The target is a bacterial HPt domain-containing protein: MSKEFEIGLSLIRKVMPELEALLNAQDKLSARKMVNALFHPITASAYQIRVGSGPRKDELLKVLTPLVSQMRELSDLEALKESVRKLLEVLKDIEEELSATQEQKNV

The starting binder is an antibody Fv: VH: QVQLQESGPGLVKPSETLSLTCTVSGFSRSSRRVHWVRQAPGKGLEWLGVIYFEGATRYNTPFTSRLTISVDTSKNQFSLKLSSVTAADTAVYYCARLGSLGFRHWGQGTLVTVSS VL: EIVLTQSPDFQSVTPKEKVTITCRASQSVGDFLHWYQQKPDQSPKLLIKHANTLESGIPSRFSGSGSGTDFTLTINSLEAEDAATYYCQQSQSPPYTFGQGTKLEIK

Modelled complex:
């Protein structure tokens, strides 16, 4: 995978605790501070993923793009949470594929 | 390679609880979410609910009072319980894994008949 | 709840013809609209994901288009093996919903 793609993943991983905390938000007001802190790192990640190349790039962008819009608008907290869950699922798939590739190279 | 398989009794009496298990293999971790979908004979697909990796559940509106979805992480097994069943609950029940982009992995389905 | 309405409910078609199935959502689902094929006594099979992305292993005669509320599944040059029931499904937000289905038969 490209350096840009690695940077994009790193930006998401740096804010993983905040993403996970957002899943426990009870209403839009309590979510607002978390979203404000997440918006720039996630937007920067989406840009880096778009200009880079790596595993499941199209899947990742299809989740990141609506997530950025949902954070900006914060019109539907449950839809926002659903997009965060989709993002975390795609990241797990990427991690599993990278681990499988590393094992093949070592054999 | 992800594989899902439903299991449980094929016949359930009215007013009793329908109980199914979905066994999932091919994950490196047990925290993957699973959805339940059913299909009455000759009818369309109906989404029942989901359990997320963080343990939260979401149920389709008609089922909120009767449906329980749970997971046994030590066995990588997901369970569905539907209480107070009637003949209208006769269906093929599927467990499925939703990725970010649709239901790619489905079990084979198990027919549950509700009859006296 | 987001209602998905497919059209037509049933279509009898000649092999090699072009088939078009539509799915209309009662409110916007963005691009989170997926298409499935189901043959008798089988589990549903994912054909098109995220409105227009062909699933791996699916023949190129299948394609999807649309966004928001109006979506189309197209089969260019129908094959006999394409006789099945087709469903659209949205994953924009819970509860997830399916269209009522479109049954295709071969003349």

The site is mostly helical and highly charged. The target's acidic E59, E78, E82, E89, D93 and E96 lie among basic R56, K62, R85, K86 and K92, with hydrophobic surface from L23, V63, L88 and V90. Binder residues carry a VH or VL label, and numbering runs sequentially along each chain rather than by an antibody scheme. All structures and binding effects here are computed, not measured.

## Trial 1: VH E54W and R97H

After VH E54W and R97H, the binder shows a large predicted loss in affinity relative to the starting design. VH E54 in CDR-H2 forms a salt bridge with target R85, and VH R97 in CDR-H3 with target E89. Tryptophan and a mostly neutral histidine probably cannot replace those charges. The variant has no reliable pose, and neither substitution can be blamed alone.

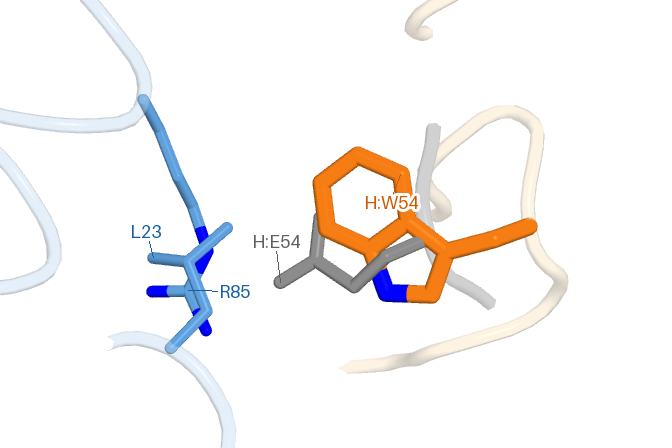
VH E54W overlaid on the earlier pose near target L23 and R85, with the old side chain gray, the new one orange and target residues blue. Dashes in these pictures mark polar contacts in a single prediction; some don't hold up in repeat predictions, and the text doesn't count them.

## Trial 2: VH Y52V and S100W

With VH Y52V and S100W in place, predicted binding is far weaker than for the starting design. VH Y52 in CDR-H2 hydrogen-bonds to target E82 and rests against E82 and R85, while VH S100 in CDR-H3 hydrogen-bonds to target E59. Valine lacks tyrosine's reach and hydroxyl, and tryptophan may be too bulky for the serine's place, though the new contacts are uncertain.

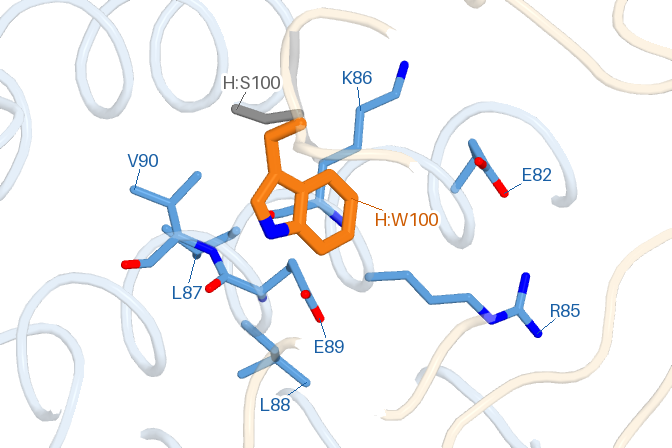
VH S100W overlaid on the earlier pose, with target E82 and R85 through V90.

## Trial 3: VH Y52W and S100Y

Applied to the starting design, VH Y52W and S100Y are predicted to be detrimental to binding. The loss is smaller than in trial 2, perhaps because VH position 52 stays aromatic or because tyrosine fits more easily than tryptophan at VH position 100. The original hydrogen bonds to target E82 and E59 are still at risk, but there is no dependable pose to check.

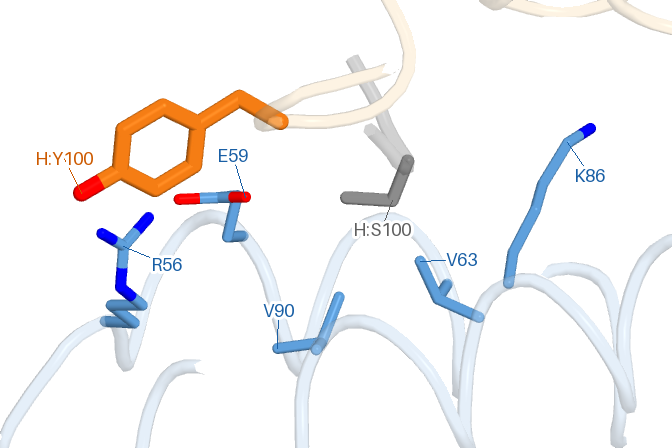
VH S100Y overlaid on the earlier pose, with target R56, E59, V63, K86 and V90.

## Trial 4: VL H50D

After VL H50D, the binder is expected to lose affinity relative to the starting design. VL H50 in CDR-L2 lies against target K62. An aspartate beside a lysine looks attractive on paper, but the variant cannot be placed with confidence. The ring's packing may be worth more here than a short acidic side chain.

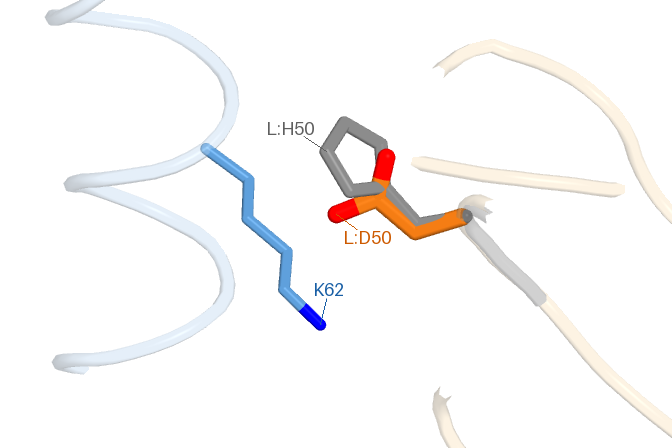
VL H50D overlaid on the earlier pose beside target K62.

## Trial 5: VH R33E and G102P

With VH R33E and G102P in place, modelled binding is stronger than for the starting design. VH R33 in CDR-H1 forms a salt bridge with target E82. The glutamate instead packs against target E89 and makes a backbone hydrogen bond to it, despite their like charges. Elsewhere, VH S31 gains a backbone hydrogen bond to target K92, and VH F53 loses its packing against target R85.

Neither glycine nor proline at VH position 102 holds a steady target contact, though proline may stiffen CDR-H3. The contacts do not fully explain the gain or assign the credit. Both substitutions carry forward into the best design so far.

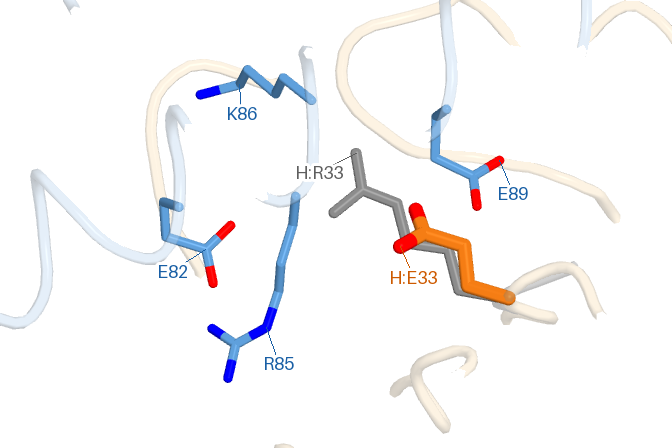
VH R33E with target E82, R85, K86 and E89.

## Trial 6: VH E54D

Applied to the best design so far, VH E54D is predicted to be strongly detrimental to binding. Aspartate keeps the charge that pairs with target R85 but is one methylene shorter. No reliable pose emerges, which suggests that this version of the binder depends on glutamate's reach.

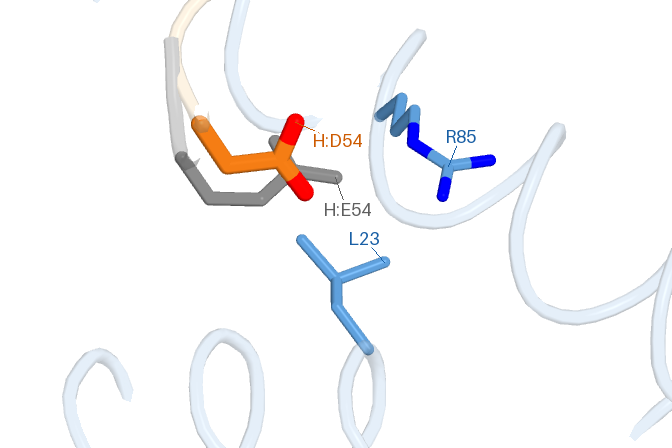
VH E54D with target L23 and R85.

## Trial 7: VL D31W and F32D

After VL D31W and F32D, computed affinity falls far below that of the best design so far. In that design's CDR-L1, VL D31 forms a salt bridge with target K62, and VL F32 lies against target V63 and K86. Reversing the order of acid and aromatic probably spoils both the charge pairing and the packing, although the new arrangement is unresolved.

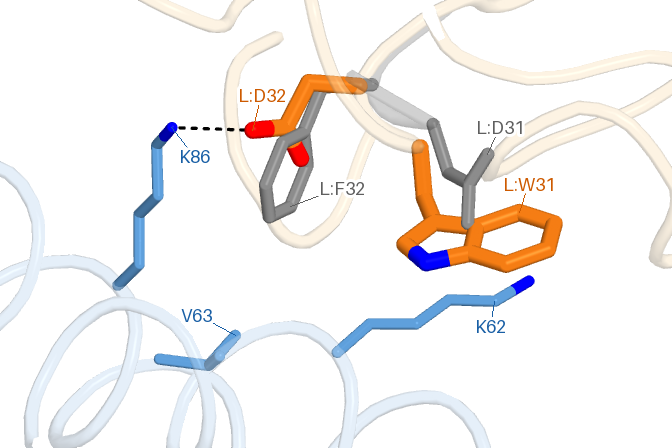
VL D31W and F32D with target K62, V63 and K86.

## Trial 8: VH R32D and R58H

With VH R32D and R58H in place, predicted binding is far weaker than for the best design so far. VH R32 in CDR-H1 forms salt bridges with target E89, D93 and E96, hydrogen-bonds to the E89 backbone, and packs against E89 and K92. VH R58 in CDR-H2 has no stable contact at this stage. An aspartate facing that acidic cluster is the likelier culprit, but it is not tested alone and the variant's pose is uncertain.

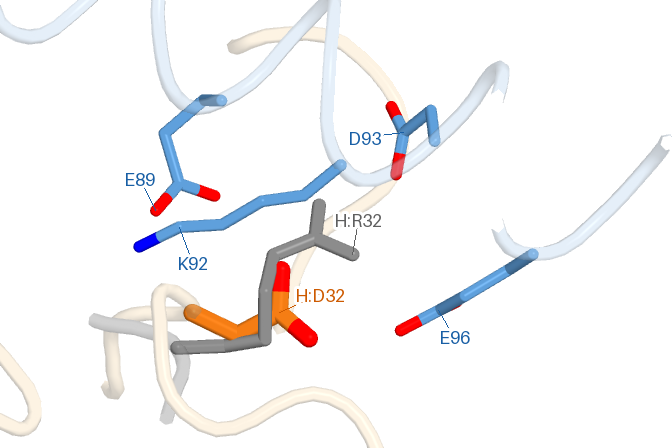
VH R32D overlaid on the earlier pose, with target E89, K92, D93 and E96.

## Trial 9: VH E54D and VL D31S

Applied together, VH E54D and VL D31S are predicted to leave binding much weaker than for the best design so far. One shortens the acid paired with target R85, and the other removes the acid paired with target K62. No trustworthy pose results. Since VH E54D alone causes a large loss in this background, we learn little about the serine.

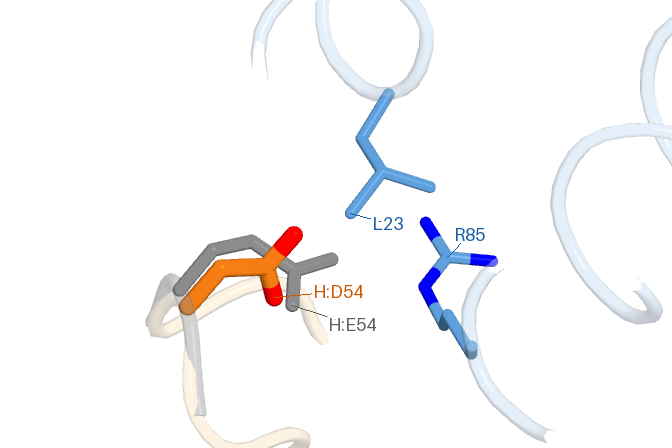
VH E54D beside target L23 and R85.

## Trial 10: VH S30N and R32H

After VH S30N and R32H, the binder shows a large predicted loss in affinity relative to the best design so far. VH S30 only grazes target K92, whereas VH R32 engages the acidic cluster. The new contacts are unknown, but histidine's shorter reach and weak tendency to carry charge offer the more plausible explanation.

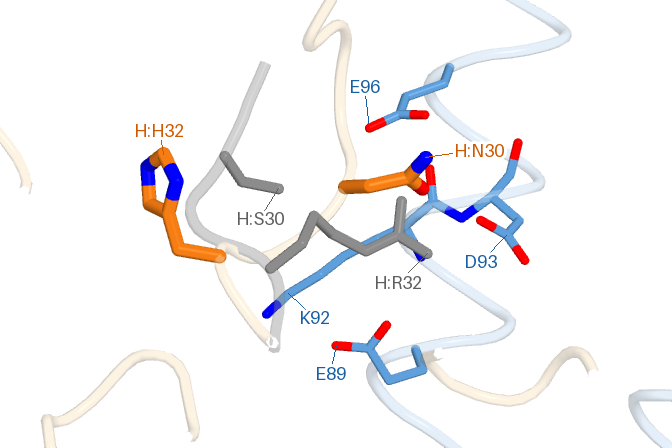
VH S30N and R32H overlaid on the earlier pose, with target E89, K92, D93 and E96.

## Trial 11: VH R32N and Y52D

With VH R32N and Y52D in place, computed binding is far weaker than for the best design so far. Asparagine cannot reproduce the arginine's salt bridges. At VH position 52, aspartate removes the ring resting on target R85 and would put negative charge near target E82. Either could explain the loss, and no clear pose separates them.

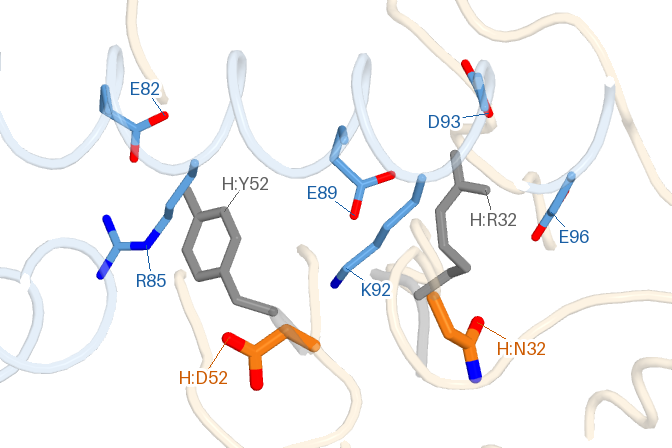
VH R32N and Y52D overlaid on the earlier pose, with target E82, R85, E89, K92, D93 and E96.

## Trial 12: VH S31Y and R32H

Applied to the best design so far, VH S31Y and R32H are predicted to be highly detrimental to binding. VH S31 reaches target K92 through a backbone hydrogen bond, which tyrosine could in principle keep, though the variant cannot be placed reliably. Losing VH R32 is the thread shared with trials 8, 10 and 11.

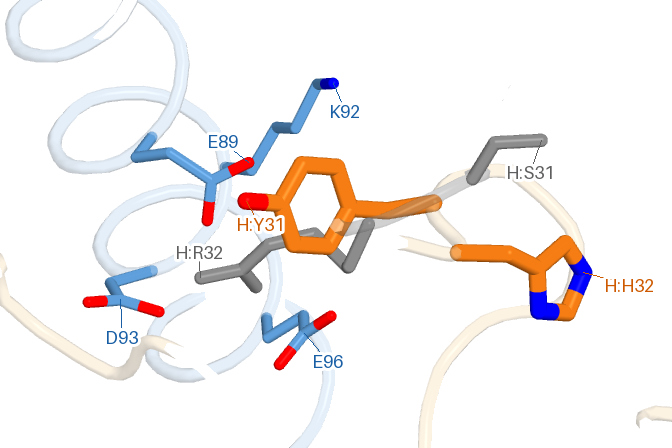
VH S31Y and R32H overlaid on the earlier pose, with target E89, K92, D93 and E96.

## Trial 13: VL F32W and S91N

After VL F32W and S91N, the binder shows a predicted gain in affinity over the best design so far. VL W32 keeps the phenylalanine's packing against target V63 and K86 and extends it to K62. In CDR-L3, VL N91 retains the serine's backbone hydrogen bond to target K86. Elsewhere, VH E54 picks up packing against target L23.

A larger ring plausibly covers more of the lysines' hydrocarbon stems, although its effect is not isolated. Both substitutions carry forward.

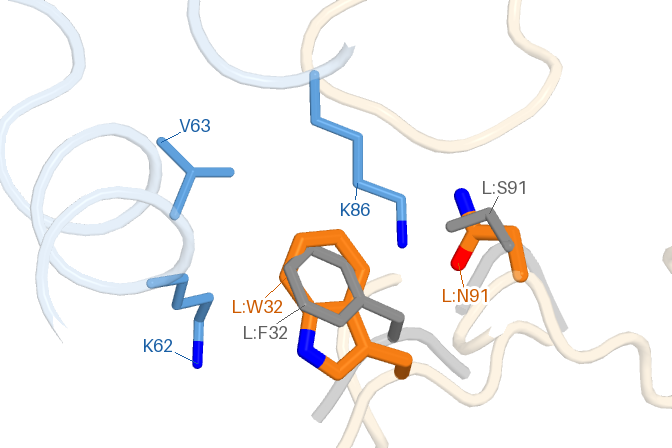
VL F32W and S91N with target K62, V63 and K86.

## Trial 14: VH R29P

With VH R29P in place, predicted binding is far stronger than for the best design so far. VH R29 in CDR-H1 sits near like-charged target K92 in the starting design, but by now hydrogen-bonds to target S99 and forms a salt bridge with target E103. Proline gives these up and makes no steady contact itself.

The interface shifts around it. VH R58 regains the salt bridge with target E78 seen in the starting design, VH R97 gains one with target D93, and VH L98 packs against target E89. In exchange, VH R32 stops packing against target E89, VH Y52 loses its hydrogen bond to target E82, and VH F53 leaves target L23. Proline may favor a loop shape that seats the whole binder better. It carries forward.

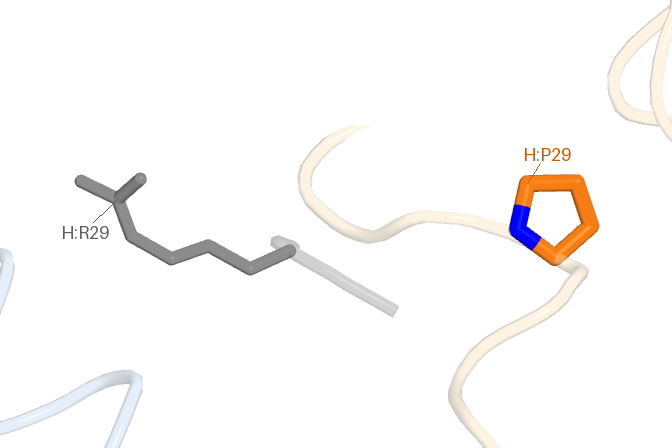
VH R29P with the old binder overlaid on the new pose and no target residue close enough to draw.

## Trial 15: VH E54D

Applied to the best design so far, VH E54D is predicted to be roughly neutral for binding. The salt bridge to target R85 disappears and the aspartate finds no steady partner, while VH F53 regains packing against target L23. The contrast with trial 6 suggests that the intervening substitutions make the interface less dependent on this bridge. VH E54 stays.

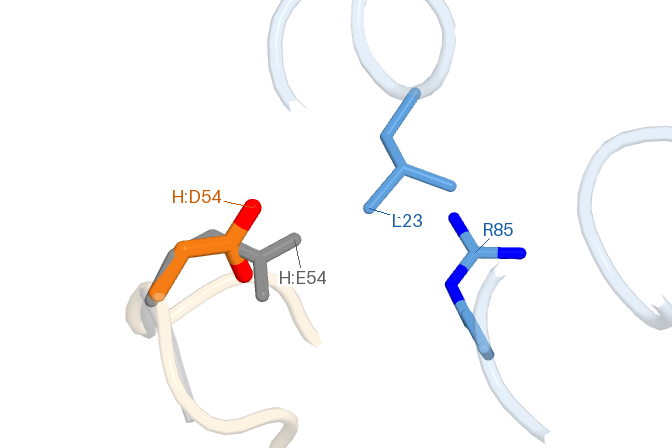
VH E54D near target L23 and R85.

## Trial 16: VH R32P and R97D

After VH R32P and R97D, expected affinity drops far below that of the best design so far. VH R32 pairs with target E89, D93 and E96, and VH R97 now also pairs with target D93 and E96. The variant has no dependable pose, but removing both positive charges and adding an acid likely turns attraction into repulsion. Proline may also distort CDR-H1 at this position.

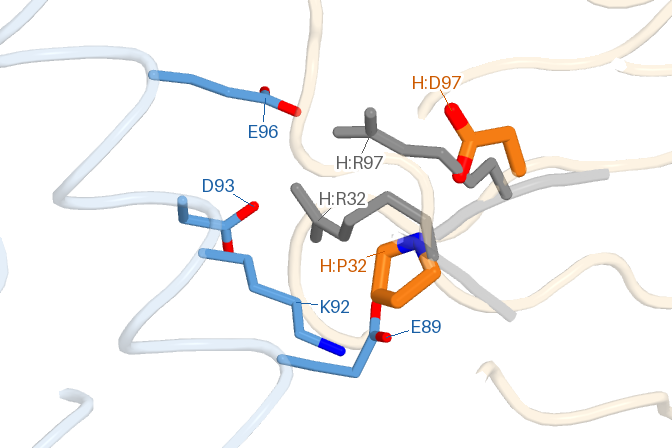
VH R32P and R97D overlaid on the earlier pose, with target E89, K92, D93 and E96.

## What this target wants

The best design overall comes from trial 14 and is predicted to bind far more strongly than the start. It carries VH R29P, R33E and G102P with VL F32W and S91N: VH: QVQLQESGPGLVKPSETLSLTCTVSGFSPSSREVHWVRQAPGKGLEWLGVIYFEGATRYNTPFTSRLTISVDTSKNQFSLKLSSVTAADTAVYYCARLGSLPFRHWGQGTLVTVSS VL: EIVLTQSPDFQSVTPKEKVTITCRASQSVGDWLHWYQQKPDQSPKLLIKHANTLESGIPSRFSGSGSGTDFTLTINSLEAEDAATYYCQQNQSPPYTFGQGTKLEIK

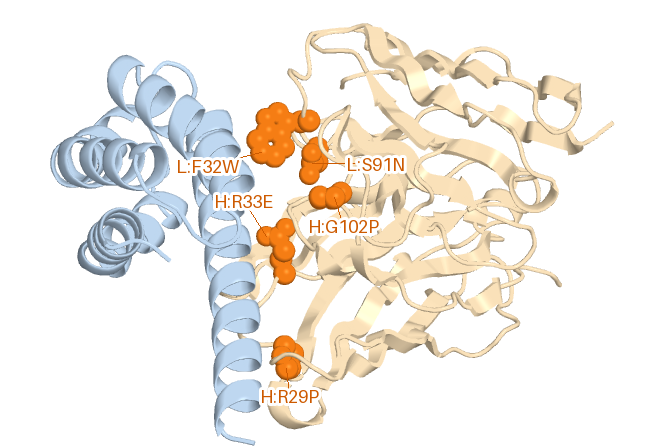
The whole final complex, with the target pale blue, the binder pale orange and side chains that differ from the start as orange spheres.

The predictions favor long, positive side chains at VH R32 and R97, facing the target's acidic E89, D93 and E96. Every variant replacing either does much worse, though always alongside a second substitution. They also favor rings against the stems of basic residues: VH Y52 on target R85, VL H50 on target K62, and VL W32 across target K62 and K86 and neighboring V63.

In the confidently modelled final interface, small, polar VH S100 hydrogen-bonds to target R56 and E59. VH F53 and L101 cover target L88 and V90 respectively, VL Y96 hydrogen-bonds to target E82, and VL D31 pairs with target K62. Proline is favored at VH position 29, apparently for loop shape. Glutamate is the safer acid at VH position 54, although its importance depends on the background.

The predictions argue against neutral or acidic replacements for the arginines at the acidic cluster, against trading interface rings for aspartate, and against adding bulk at VH position 100 while replacing VH Y52.